The target was a bacterial tetratricopeptide repeat protein.

Target sequence: MDPEDLADEYVRKADTLAAAKRYEEALGVYDMAVGVYPDCTEAWTGKGNVLRLQGKRREALECVESALEIGLSPVAETLRDILVDELRREGVIR

Starting nanobody, numbered sequentially along its chain: QVQLQESGGGLVQAGGSLRLSCAVSGSILSFNLIGWYRQAPGKQREFVASINSGGTILYRDSVKGRFTISRDNAKNTVYLQMNSLKPEDTAVYYCNAFRLTESGGGGFEDYWGQGTQVTVSS

All structures and binding changes described here were predicted by computation, not observed in an experiment.

The first mutant, F98→L in the nanobody's CDR3, made no real difference to the calculation. The phenylalanine ring had rested against V75 in a target helix. The smaller leucine only grazed that valine, but the binder's F108 gained a contact with it, which may have compensated. The starting design remained the reference, the best so far and the basis for the next mutant.

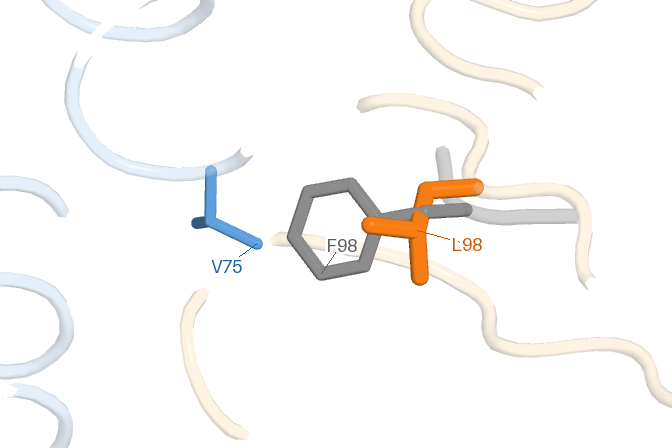
F98→L beside target V75, with the old side chain in gray, the new one in orange and the target in blue. Only one of the repeated predictions is pictured each time, with dashes for its possible hydrogen bonds; a bond that most other predictions lack is treated as absent in the text.

G54→A in CDR2, together with G107→L in CDR3, was favored by the calculation. G54 had made no steady contact, whereas alanine sat against target D81. G107 had only brushed target N49 and L53, and leucine settled against target A18. Glycine has no side chain to bury, so either replacement could have helped by adding contact surface. The pair became the new reference.

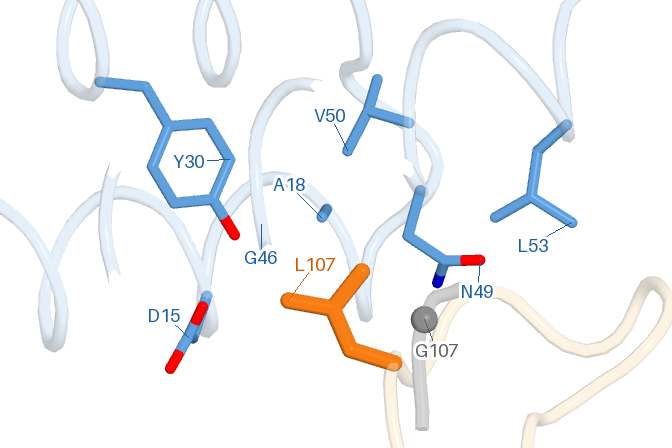
G107→L among target residues including D15, A18, N49 and L53.

With T56→N in CDR2 and E102→Q in CDR3, the modelled interface deteriorated. T56 had lain against target E77 and hydrogen-bonded to target D81, while asparagine kept only a faint contact with D81. The neutral glutamine also gave up the salt bridge that E102 had formed with target R52. Either loss could have mattered, and neither mutation was kept.

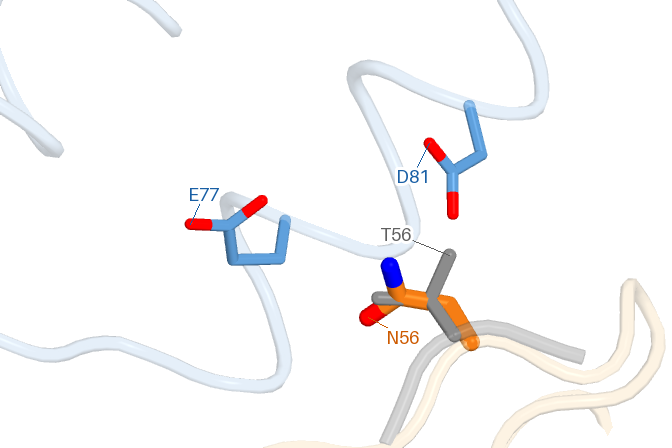
T56→N with target E77 and D81.

The CDR3 mutations S103→A and L107→V left the prediction about where it was. Serine had had no steady partner, and alanine scarcely reached target K21. Valine preserved the leucine's contact with target A18, suggesting that a smaller hydrophobic side chain could serve there too. The reference kept S103 and L107.

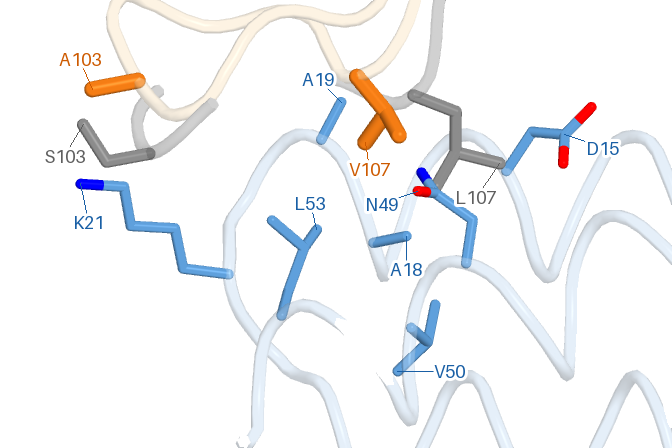
L107→V and S103→A near target residues including A18, A19 and K21.

The calculation was similarly indifferent to E102→D with G105→I, both in CDR3. The shorter aspartate lost the salt bridge to target R52 and merely skimmed target K21. Isoleucine lost the backbone-to-backbone hydrogen bond between G105 and target A19. The contacts did not explain why this cost so little, though it suggested that neither interaction was essential. The reference stood.

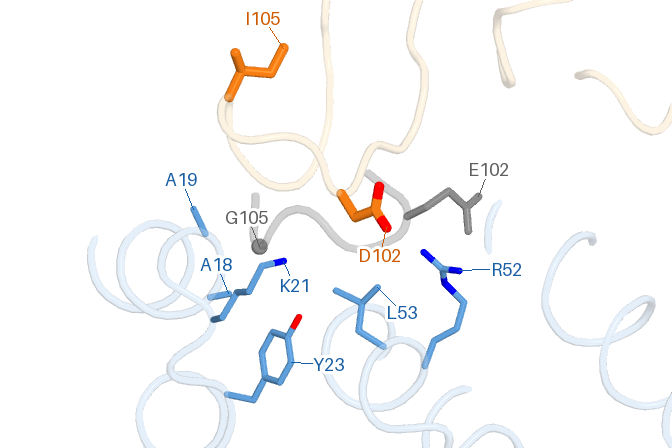
E102→D and G105→I with target residues including A19, K21, R52 and L53.

L100→R and T101→K, neighbors in CDR3, were strongly disfavored as a pair. L100 had made light contact with target N49, R52, L79 and I82, as had T101 with target L53. The mutant could not be placed reliably on the target, so there were no new contacts to interpret. Long, positively charged side chains may have been a poor match for a partly hydrophobic patch that already held an arginine. Both were dropped.

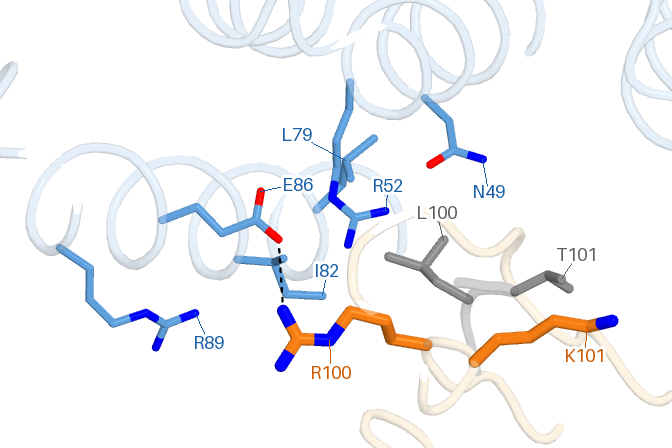
L100→R and T101→K with target residues including N49, R52, L79 and I82.

When T56→V was tried alone in CDR2, the modelled interface deteriorated sharply. Valine has nearly the shape of threonine, but carries a methyl group in place of the hydroxyl. It lost the hydrogen bond to target D81 and the contact with target E77. Nearby, the binder's N52 lost its hold on target T78, and A54 came away from D81. The hydroxyl therefore seemed to help seat the surrounding loop, and T56 stayed.

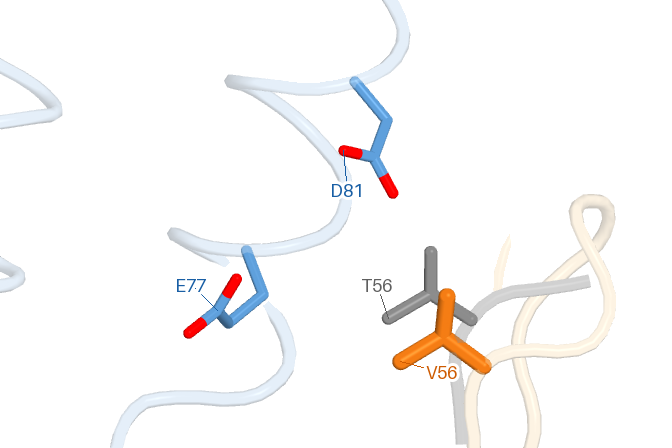
T56→V beside target E77 and D81.

Another single CDR2 mutation, N52→I, was heavily disfavored by the calculation. Asparagine had nestled against target T78 and hydrogen-bonded to both T78 and D81. Isoleucine, whose side chain cannot form such bonds, only grazed those residues and target P74. The binder's N32 picked up a contact with T78, but A54 and T56 lost their interactions with D81, and L58 left target L72. Like T56, N52 appeared to anchor its neighbors, and it was retained.

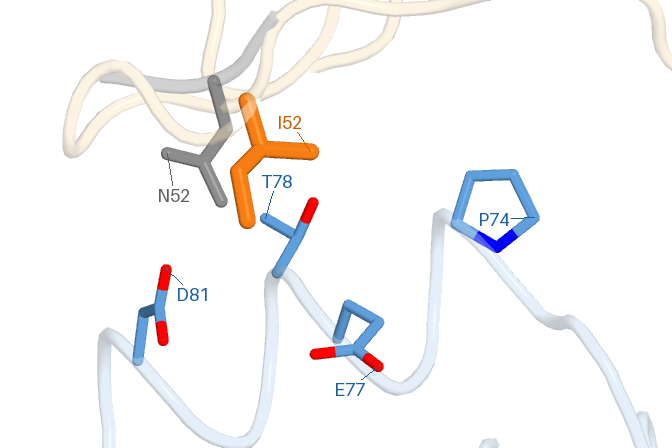
N52→I with target P74, E77, T78 and D81.

G106→K in CDR3 improved the modelled interface. Lysine, like the glycine before it, made only glancing contact with target A19, and it formed no salt bridge. The contact gained lay elsewhere, between the binder's E102 and target L53. Replacing a flexible glycine may have adjusted the loop, but the contacts gave no firm explanation. K106 joined the reference.

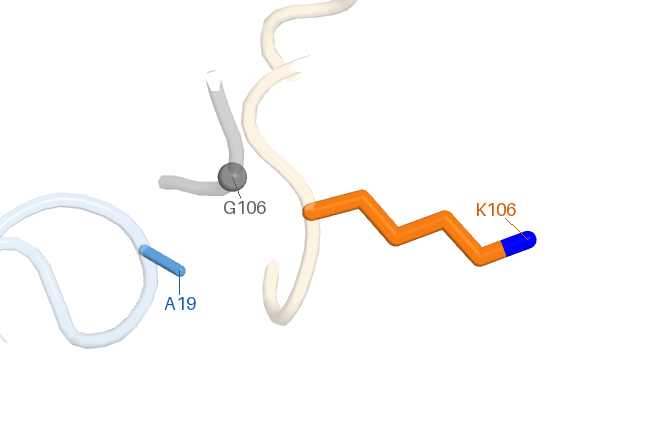
G106→K next to target A19.

In CDR1, the exchange of L33→I and I34→L was favored by the calculation. L33 had covered target P74 and V75, and isoleucine held on to both while also reaching target T78. Position 34 had no steady target contact before or after. Isoleucine branches closer to the backbone and may have fitted this helix surface better, although an indirect contribution from L34 could not be excluded. Both mutations were carried forward.

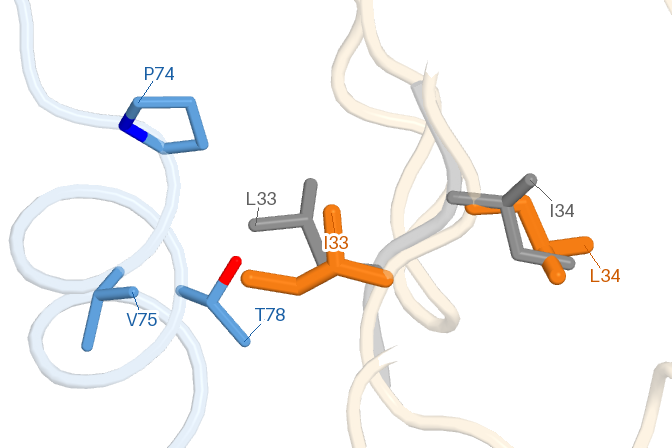
L33→I and I34→L with target P74, V75 and T78.

Combining F98→L and E102→D in CDR3 made the modelled interface deteriorate. Leucine kept little of the ring's contact with target V75, and aspartate lost the glutamate's contact with target L53. The nanobody shifted: its L107 moved from target D15, A18 and A19 to target N49 and L79, and its F108 met V75. F98→L had been tolerated in the starting design, so shortening both side chains at once may have unsettled the loop. The reference was unchanged.

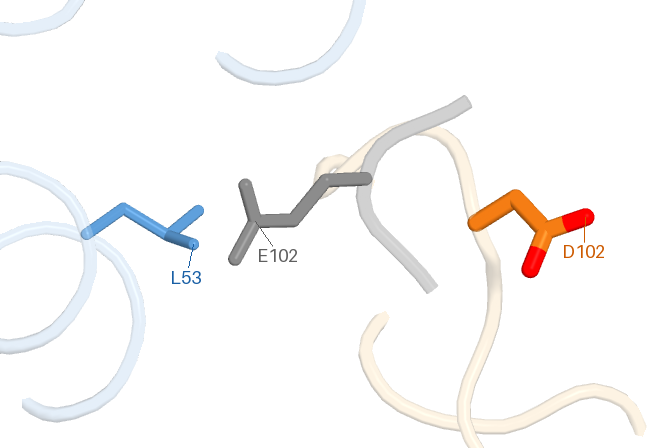
E102→D beside target L53.

The calculation strongly disfavored N52→A in CDR2 paired with G105→V in CDR3. Alanine lost the hydrogen bonds to target T78 and D81, retaining just a slight touch on T78. The binder's A54, T56 and L58 also lost contact with target D81, E77 and L72, respectively. Position 105 brushed target A19 either way. The resemblance to N52→I pointed to position 52 as the likelier cause, though this mutant did not isolate it. Neither mutation was adopted.

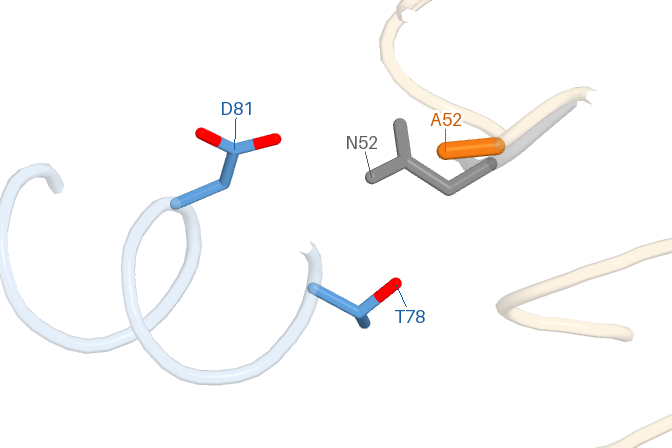
N52→A with target T78 and D81.

L58→V in CDR2 with F98→K in CDR3 was disfavored. Leucine had spanned target L72, P74 and E77, whereas the shorter valine reached only E77. Lysine still lay against target V75, as the ring had. The nanobody shifted, and its S50, E102 and L107 parted from target P74, L53 and D15, respectively. New contacts, from L107 to target N49 and from F108 to target V75 and T78, apparently did not compensate. The pair was discarded.

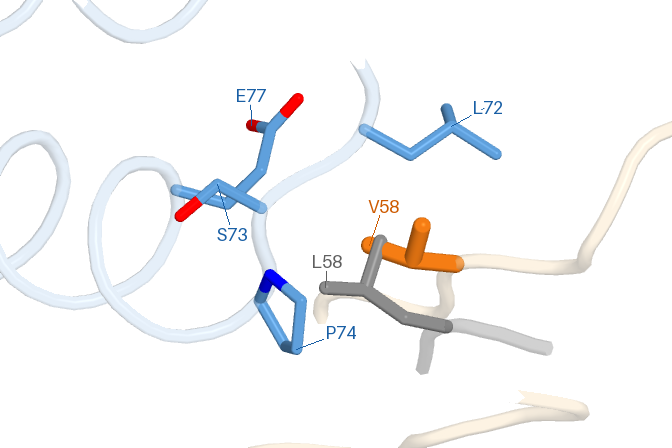
L58→V among target L72, S73, P74 and E77.

On its own, E102→D left the modelled interface essentially unchanged. Aspartate leaned on target L53 just as glutamate had, so the extra length seemed unnecessary here. This also showed that E102→D alone did not account for the deterioration seen when it accompanied F98→L on the same reference. E102 remained in place.

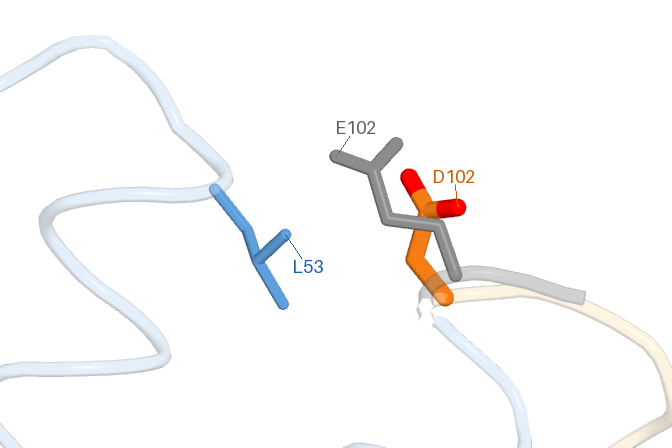
E102→D and the target's L53.

After L100→V in CDR3, the modelled interface deteriorated. Both side chains made only light contact with target N49, R52, L79 and I82, so the immediate contacts explained little. Further along the loop, F108 gained a contact with target N49 while L107 lost one with target D15. Leucine may have mattered for the shape of CDR3, and it was kept.

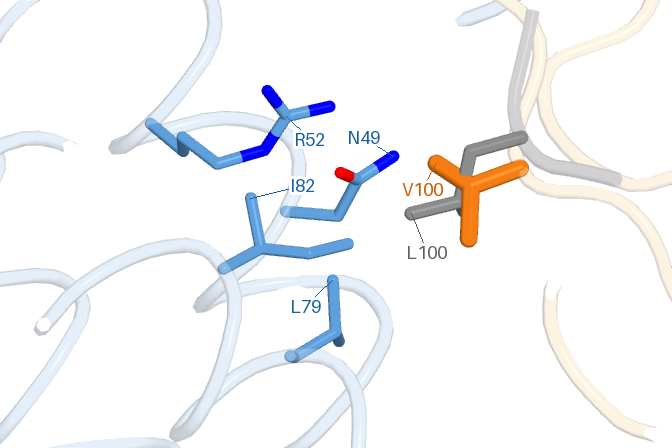
L100→V with target N49, R52, L79 and I82.

The CDR2 pair T56→R and L58→F was strongly disfavored by the calculation. Arginine replaced the threonine's interactions with salt bridges to target E77 and D81, and lay against D81. Phenylalanine kept the leucine's contacts with target L72 and E77 but lost target P74, as did the binder's S50. The bulkier side chains may have spoiled a close fit that complementary charges could not restore, although their separate effects were unknown. Neither entered the reference.

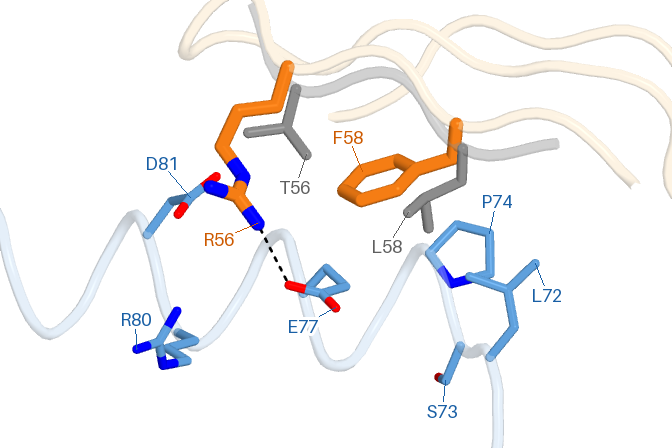
L58→F and T56→R with target residues including L72, P74, E77 and D81.

The best design overall carried L33→I, I34→L, G54→A, G106→K and G107→L. The calculation favored it over the starting nanobody by a large margin, and its interface was predicted with confidence.

Final sequence: QVQLQESGGGLVQAGGSLRLSCAVSGSILSFNILGWYRQAPGKQREFVASINSAGTILYRDSVKGRFTISRDNAKNTVYLQMNSLKPEDTAVYYCNAFRLTESGGKLFEDYWGQGTQVTVSS

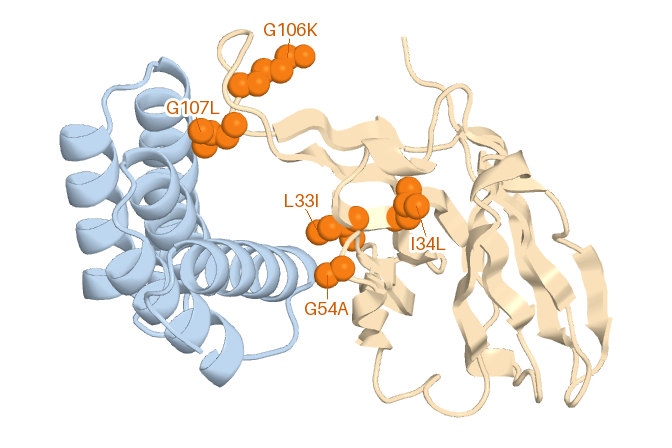
The final complex, with the target in pale blue, the nanobody in pale orange and side chains that differ from the start as orange spheres.

Against this target, the predictions favored compact hydrogen-bonding side chains facing the helix that carries T78 and D81. The binder's N52 bonded to both of these residues and T56 to D81, with a small A54 alongside. Next to this polar center, they favored hydrophobic cover for target L72, P74 and V75, supplied by the binder's I33, framework F47, L58 and F98, while the small S50 also met P74.

In CDR3, the favored designs placed a hydrophobic residue at 107 against target A18, with leucine and valine performing alike. They also had leucine at 100 and lysine at 106, despite little direct contact from either. Position 102, beside target L53, accepted glutamate or aspartate.

The predictions argued most clearly against nonpolar replacements at binder positions 52 and 56, and also against shortening L100. Other things to avoid emerged only in pairs: positive charges at 100 and 101, extra bulk at 56 and 58 even when it brought salt bridges, and replacement of F98 while shortening either L58 or E102.